# Reading a nanobody interface, substitution by substitution

The starting design is a nanobody (VHH) that sits against the helices of its target, a plasmid stabilization system protein from Alphaproteobacteria, and reaches a strand near the target's N-terminus with its long, acidic CDR3.

Starting design: QVQLVESGGGLVQAGGSLRLSCAASGRISEILVMGWYRQAPGKQRELVAAITGDGGTIYGDFVKGRFTISRGNAKNTVYLQMNSLSVEDTAVYYCAALAIPEPDDDDDDDELEEYWGQGTQVTVSS

Target: MRRAKVVYRPEALGDLRQIYLDIADMSKSNVTANRFVKRIMARCRKIGDAPNGGRPRDDLSPGLRIVPFEHSAVIAYHVTEAVEIVNIFYGGRNYEALFRVGDDQ

Co-folded model of the target and the binder:
């Protein structure tokens, strides 16, 4: 079975931008920030090898799956014709609340 | 092919100002961040300033409010306004970008690449 192509939603790209800024600011090192963001994207690409391997979180959003990354981030994605990266949450955010806002408001 | 083109370096008196510019060209899907780094002789390369596509910015501690990074009207262009320059600011300044080029094959995954300009010399005389 061929691997699934991995694509990024605009929100996930925005998350990567913010993660870069946070790491670069904390470390004062572009090498550290570049390396971390590249490792996240490498992990995202590996989801394409086994799209159903992440933990289902249909309780948060239909079809949502998550994988942890290095105890510091959570990659949220859907599987359609491709692996679609929805968000990348860093730093222990309460990311679950973001998926429930539309239902209550 | 993605290329970064810098301009605006040169010789300036201490207390003076310079404005650096950098334009990214080529087939680019997304730019996550663009920025400026500098390296003086015998020193490690260090962050000067960076800006994201969303407008978020960071500065190296040595900047102390003297420099400002901004995006130009063209979204793939950044500027670094450098004010109150001192001899310690003498260095080669490099534009750099972390970006996703347009893939050559529609089946290829998006891949993050790092791009660097050739550098522009800034020399501050006392």
């Amino acid at each position: 079975m061929r691997r699934a192509k991995v694509v990024y939603r605009p929100e996930a790209l925005g998350d990567l931008r913010q993660i870069y800024l946070d790491i670069a600011d904390m470390s004062k090192s572009n090498v550290t920030a570049n390396r971390f963001v590249k490792r996240i994207m490498a992990r995202c690409r590996k989801i394409g090898d086994a799209p159903n391997g992440g933990r289902p979180r249909d309780d948060l959003s239909p079809g949502l799956r998550i994988v942890p990354f290095e105890h510091s981030a959570v990659i949220a994605y859907h599987v359609t014709e491709a692996v679609e990266i929805v968000n990348i949450f860093y730093g222990g955010r309460n990311y679950e609340a973001l998926f429930r806002v539309g239902d209550d408001q | 092919q993605v290329q970064l083109v810098e301009s605006g370096g040169g010789l300036v008196q201490a207390g003076g100002s310079l404005r650096l510019s950098c334009a990214a060209s080529g087939r680019i899907s997304e730019i996550l961040v663009m920025g400026w780094y500098r390296q003086a002789p015998g020193k490690q390369r260090e962050l000067v300033a960076a800006i994201t596509g969303d407008g978020g910015t960071i500065y190296g501690d040595f900047v102390k409010g003297r420099f400002t990074i901004s995006r130009g009207n063209a979204k793939n262009t950044v500027y670094l306004q450098m004010n109150s320059l001192s001899v310690e600011d003498t260095a080669v300044y490099y534009c750099a970008a972390l970006a996703i080029p347009e893939p050559d094959d529609d089946d290829d995954d998006d891949e993050l690449e790092e791009y660097w300009g050739q550098g522009t010399q800034v020399t501050v005389s006392s």

Every structure and outcome here comes from computation, and none from experiment. Numbering runs sequentially along each chain, without an antibody scheme, and residues are the binder's unless marked as the target's.

In CDR1, E30 rests on target L13 and forms a salt bridge with target R17, while L32 and V33 meet target L16 and Y20. In CDR2, T52 and D54 also lie against target R17, and I58 against target A24. CDR3 sets L98, I100 and L112 along the target's helices, with D106 and D109 near its N-terminus. Each round starts from the best design so far.

## Round 1: G53S and D104G

Problem: What happens when G53S takes a glycine out of CDR2 and D104G puts one into CDR3?

Solution: The variant underperforms the start in silico. G53 only grazes target R17, and D104 has no lasting partner. The variant cannot be placed reliably, so contacts offer no explanation, though exchanging glycines may alter the shapes the loops prefer.

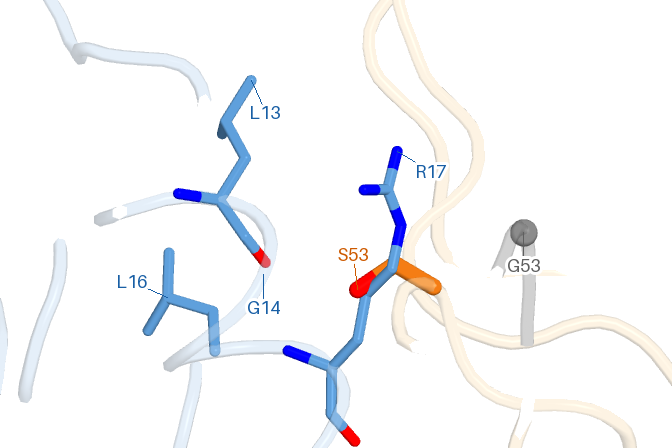
G53S, overlaid on the earlier pose near target L13, L16 and R17, with the old side chain gray, the new one orange and target residues blue. Each close-up shows one of several predicted models, with close polar atoms joined by dashes; only those that persist from model to model count as bonds in the text.

## Round 2: D106R and D109N

Problem: D106R reverses a CDR3 charge and D109N neutralizes another. How does a less acidic loop fare?

Solution: It underperforms in silico. In the start, D106 makes a backbone hydrogen bond to target K5, while D109 pairs with target R3, hydrogen-bonds to the backbone of target V6 and leans on target R45. No dependable pose emerges afterward. Asparagine cannot form a salt bridge, which may be part of the cost.

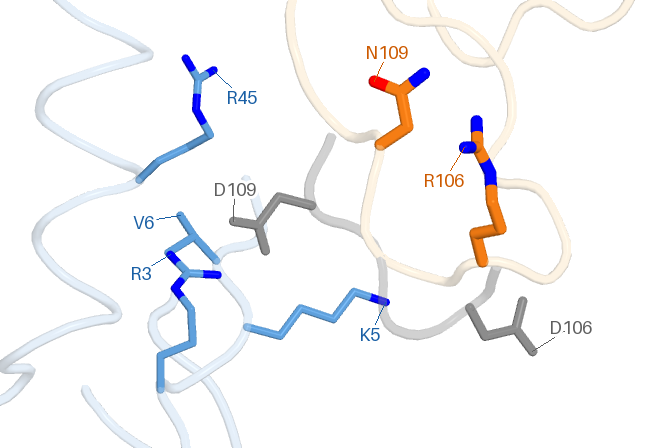
D109N and D106R, overlaid on the earlier pose beside target R3, K5, V6 and R45.

## Round 3: G53S and I58V

Problem: Within CDR2, what comes of pairing G53S with I58V, which trims a methyl group?

Solution: This pair underperforms by a wide margin in silico. G53 originally skims target R17 and I58 rests on target A24, but their replacements have no trustworthy placement. Serine 53 is a suspect, since it also appears in round 1, though neither round tests it alone.

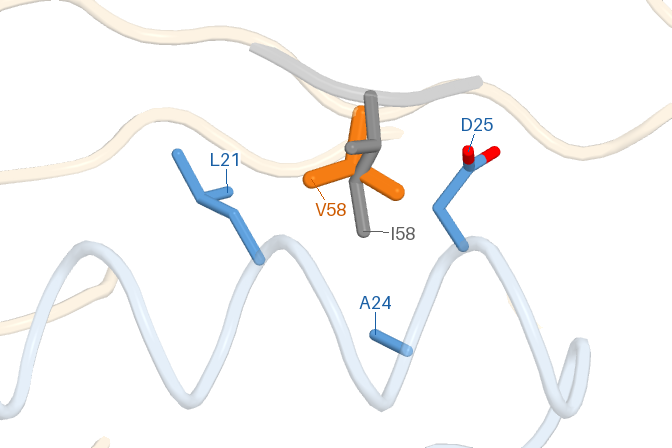
I58V, overlaid on the earlier pose beside target L21, A24 and D25.

## Round 4: V33I and I100L

Problem: V33I in CDR1 and I100L in CDR3 both keep an aliphatic side chain. Does the interface notice?

Solution: Yes, the variant underperforms in silico. V33 sits against target Y20 and I100 against target M41 beforehand, and the new pose is uncertain. At least one site may depend on shape as well as hydrophobicity.

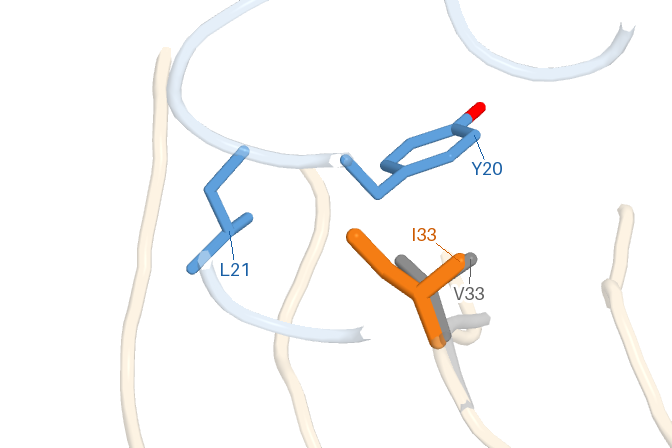
V33I with target Y20 and L21.

## Round 5: D107Y and E114R

Problem: Suppose CDR3 trades acids for an aromatic ring and a positive charge, through D107Y and E114R. What follows?

Solution: In silico, the result heavily underperforms the start, which remains the best design so far. D107 only brushes target K5, whereas E114 hydrogen-bonds to target N34. Arginine might disrupt that bond or be repelled by nearby target K38, but there is no reliable pose to check.

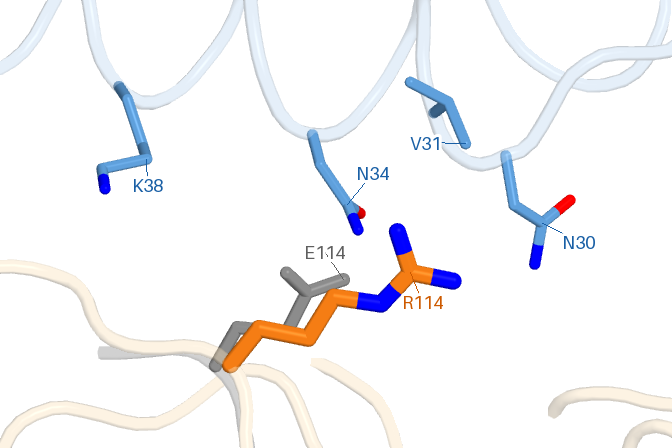
E114R with target N30, V31, N34 and K38.

## Round 6: E30F and I58V

Problem: E30F exchanges a CDR1 acid for an aromatic ring, and I58V shortens a CDR2 side chain. Which way does this go?

Solution: The variant far outperforms the start in silico, and both substitutions carry forward. F30 gives up the salt bridge to target R17 and lies against both that arginine and target L13. V58 touches target L21 and D25 as well as A24, and L32 gains contact with target Y20.

A phenyl ring can cover a leucine and the hydrocarbon stem of an arginine, which may be worth more than an exposed charge pair. Because I58V also appears in round 3, F30 is the likelier contributor, though it is not isolated.

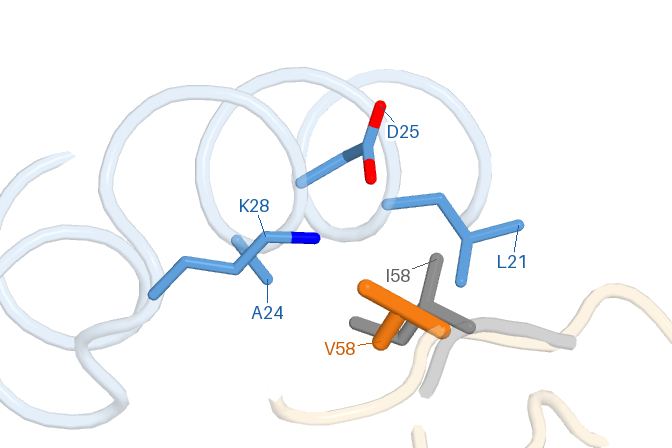
I58V with target L21, A24, D25 and K28.

## Round 7: V33W and T52L

Problem: What does more hydrophobic bulk do, with V33W in CDR1 and T52L in CDR2?

Solution: The bulkier design underperforms the best design so far in silico, and it sits differently. Position 33 moves from target Y20 to L13, and position 52 leaves target R17 and L21 for Y8, L13 and M41. The original arrangement may lack room for these side chains.

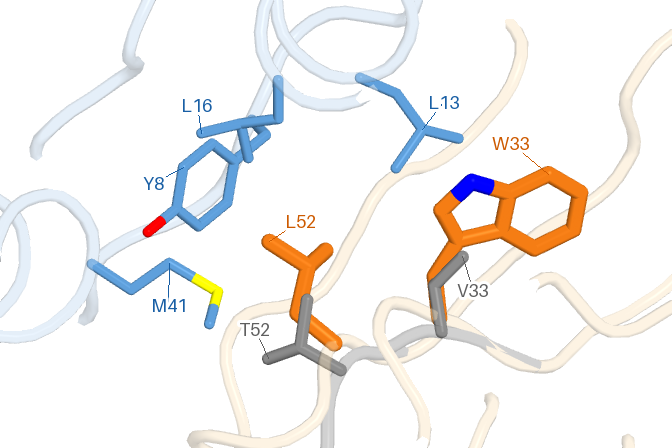
T52L and V33W near target Y8, L13, L16 and M41, with the old binder overlaid on the new pose.

## Round 8: F30L and V33F

Problem: F30L and V33F shift the phenylalanine along CDR1. Does its location matter?

Solution: This arrangement underperforms badly in silico. It removes the ring from target L13 and R17, enlarges the residue facing target Y20 and yields no convincing pose. Isoleucine, tryptophan and phenylalanine at 33 all accompany losses, suggesting a tight space, although each comes with another substitution.

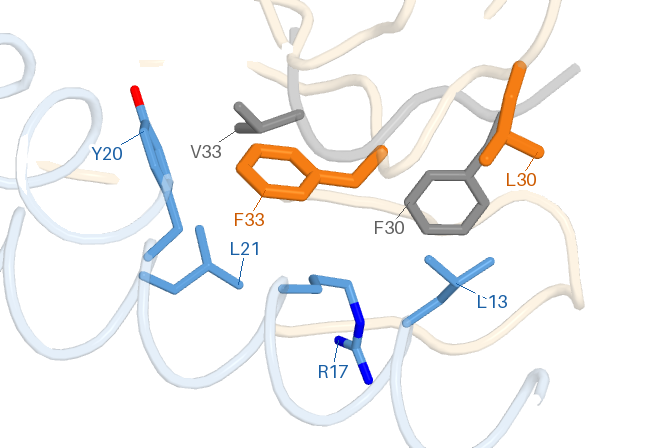
F30L and V33F with target L13, R17, Y20 and L21.

## Round 9: G56V and D106R

Problem: How does the design respond to a new CDR2 side chain, G56V, alongside the CDR3 charge reversal D106R?

Solution: It performs about equally in silico, and neither substitution is kept. V56 settles on target L21, which glycine only grazes, and R106 retains the backbone bond to target K5, an interaction that needs no particular side chain.

Elsewhere, gains and losses may cancel. L47 meets target N30 and D110 forms a backbone bond with target V6, but Y37 loses its hydrogen bond to target Y20, T52 leaves target R17 and V58 leaves target L21. The tolerance of R106 here points toward D109N as the trouble in round 2.

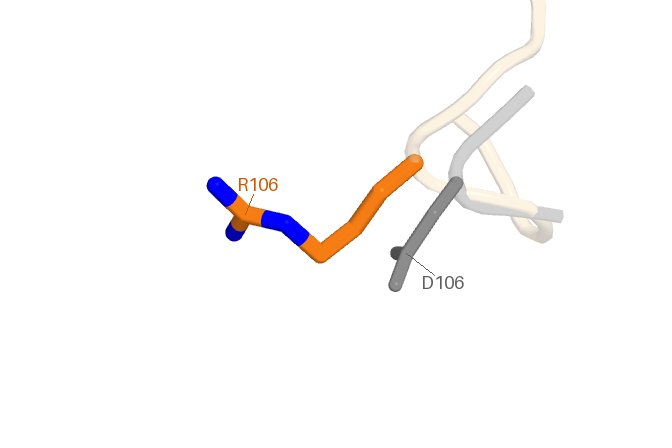
D106R, with no target residue near enough to draw.

## Round 10: F30D and D110E

Problem: F30D places a short acid in CDR1, while D110E lengthens one in CDR3. What is the effect?

Solution: The variant underperforms severely in silico and adopts another pose. Position 30 abandons target L13 and R17 for a hydrogen bond to target N34 and a salt bridge with target K38. Position 110 exchanges contact with target Y8 for a backbone bond to target N30. The new polar contacts apparently fail to replace the old fit.

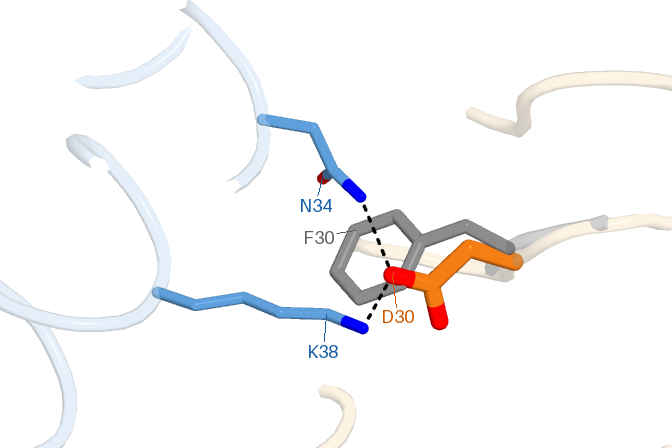
F30D near target N34 and K38, with the old binder overlaid on the new pose.

## Round 11: I31Y and D54S

Problem: What changes when I31Y adds a ring to CDR1 and D54S removes a charge from CDR2?

Solution: The designs finish roughly level in silico, so the variant is set aside. Y31 keeps the backbone hydrogen bond to target R17, which plausibly explains the tolerance. D54, salt-bridged to target R17 in the start, only brushes it by now, and serine does likewise.

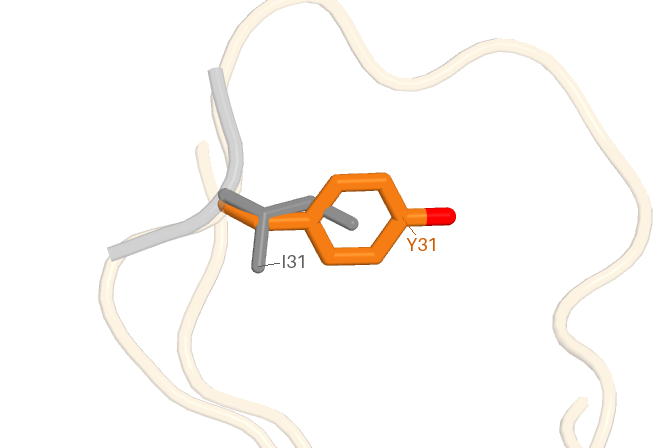
I31Y, with no target residue within drawing range.

## Round 12: I31W and G53Q

Problem: And if both CDR1 and CDR2 grow, through I31W and G53Q?

Solution: In silico, this pair underperforms. W31 preserves the backbone bond to target R17, and Q53 hydrogen-bonds to and lies against that arginine, which glycine hardly reaches. D110 gains a backbone bond to target R45, and E114 a hydrogen bond to target N30. However, D109 loses its hold on target V6 and R45, which may outweigh the additions.

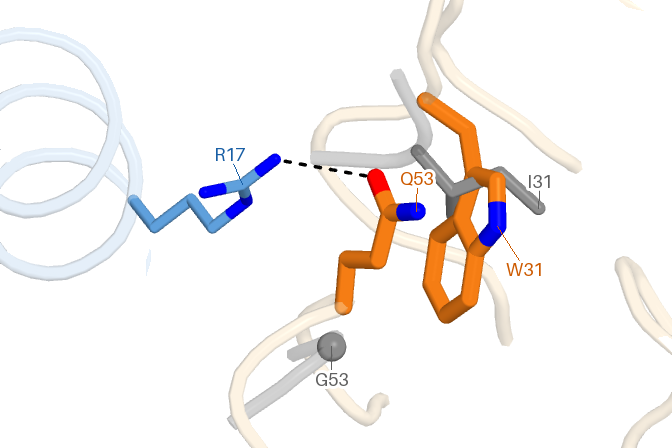
I31W and G53Q with target R17.

## Round 13: F30D and E111I

Problem: F30D makes CDR1 more acidic, and E111I makes CDR3 less so. How does the exchange work out?

Solution: It underperforms sharply in silico, leaving no credible pose. The ring on target L13 and R17 is gone, as is the acid that salt-bridges target R45. Round 10 casts suspicion on D30, but I111 cannot be judged separately.

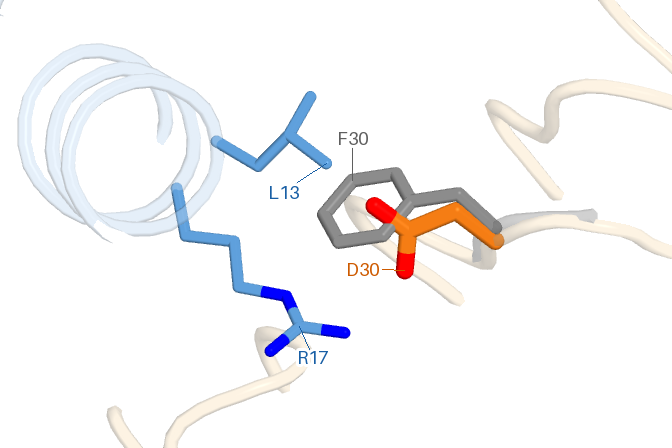
F30D, overlaid on the earlier pose beside target L13 and R17.

## Round 14: E111M and E113Y

Problem: E111M and E113Y replace CDR3 glutamates with uncharged side chains. What should we expect?

Solution: The variant outperforms the best design so far in silico, and both substitutions carry forward. M111 lies against target R45 in place of the salt bridge, while position 113 has no stable target contact before or after. Flexible methionine may suit the arginine's hydrocarbon stem, or the loop may benefit from less internal charge repulsion. The credit belongs to the pair.

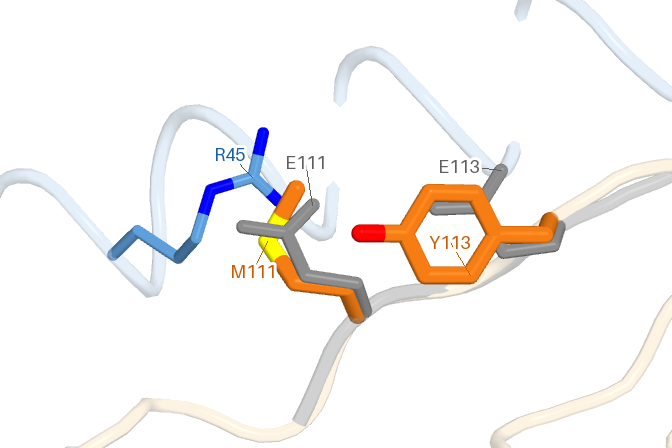
E111M and E113Y with target R45.

## Round 15: F30E and D107E

Problem: What if F30E restores the original CDR1 glutamate while D107E lengthens a CDR3 acid?

Solution: The result underperforms in silico. E30 still touches target L13 and recovers its salt bridge with target R17, but L32 loses target Y20. Position 107 continues to skim target K5, and D110 gains a backbone bond with target V6. The charge pair seems a poorer match here than the ring.

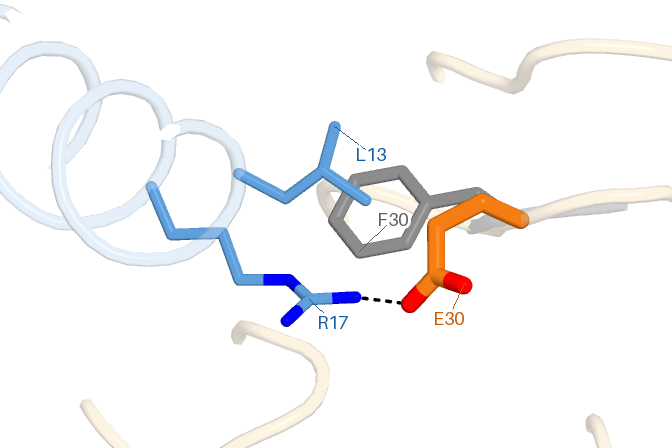
F30E with target L13 and R17.

## Round 16: F30E and M111E

Problem: F30E and M111E return glutamates to both CDR1 and CDR3. How do they compare?

Solution: Together they underperform in silico. Again E30 touches target L13 and pairs with target R17, L32 loses target Y20, and D110 bonds to target V6. Like methionine, E111 rests on target R45, without regaining its salt bridge. The repeated pattern implicates the loss of F30.

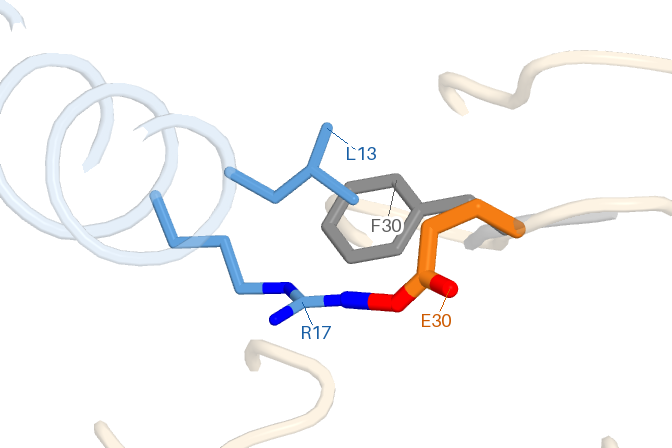
F30E beside target L13 and R17.

## Round 17: F30D and V58A

Problem: Where do smaller side chains lead, with F30D in CDR1 and V58A in CDR2?

Solution: They lead to a design that greatly underperforms in silico. F30 covers target L13 and R17 beforehand, and V58 target A24 and D25, but the variant's placement is unresolved. Every D30 variant suffers a large loss, perhaps because aspartate offers neither the ring's surface nor glutamate's reach.

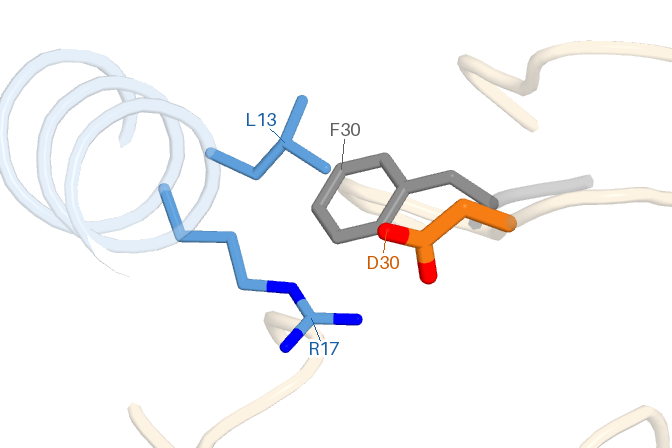
F30D, overlaid on the earlier pose near target L13 and R17.

## Round 18: G56I and L98M

Problem: G56I adds a branched side chain to CDR2, and L98M puts an unbranched one in CDR3. What results?

Solution: In silico, the variant underperforms by a long way. G56 scarcely reaches target L21, while L98 nestles against target Y20 and N34. Without a reliable new pose, the cause stays open. Valine is tolerated at 56 in round 9, so L98M is a suspect, though isoleucine may simply be too large.

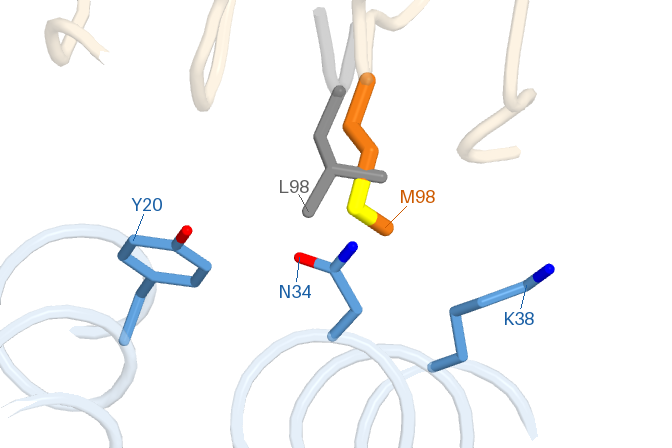
L98M with target Y20, N34 and K38.

## What this target wants from a binder

The best design overall comes from round 14 and carries E30F, I58V, E111M and E113Y. It far outperforms the start in silico, with a confidently predicted interface.

Final design: QVQLVESGGGLVQAGGSLRLSCAASGRISFILVMGWYRQAPGKQRELVAAITGDGGTVYGDFVKGRFTISRGNAKNTVYLQMNSLSVEDTAVYYCAALAIPEPDDDDDDDMLYEYWGQGTQVTVSS

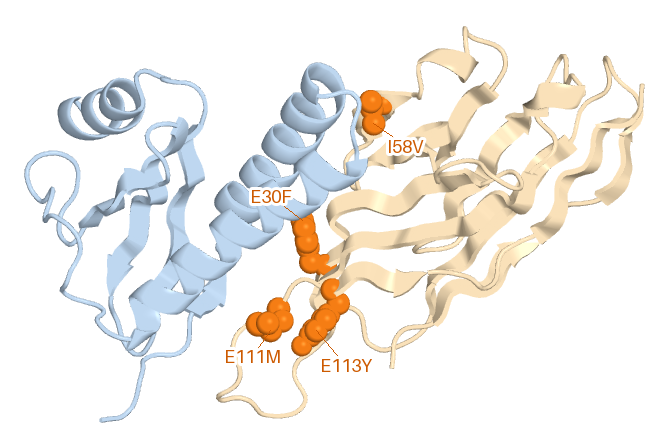
The final complex, with the target pale blue, the binder pale orange and side chains that differ from the start as orange spheres.

The predictions favor nonpolar cover for the target's helices: phenylalanine at 30 against target L13 and R17, leucines at 32 and 98 and a compact valine at 33 around target Y20, and I100 and L112 on target M41. Modest side chains at 52 and 58 follow the target helix from R17 to D25. Methionine at 111, against target R45, is favored together with Y113.

Polar contacts complete the modelled interface. An aspartate at 109 engages target R3 and V6, E114 bonds to target N34, and framework Y37 and D61 meet target Y20 and K28. Positions 31 and 106 bond through the backbone and appear more tolerant.

With the caution that substitutions always come in pairs here, the predictions argue against an acid at 30, especially aspartate, extra bulk at 33, replacing G53, and disturbing L98, D109 or E114.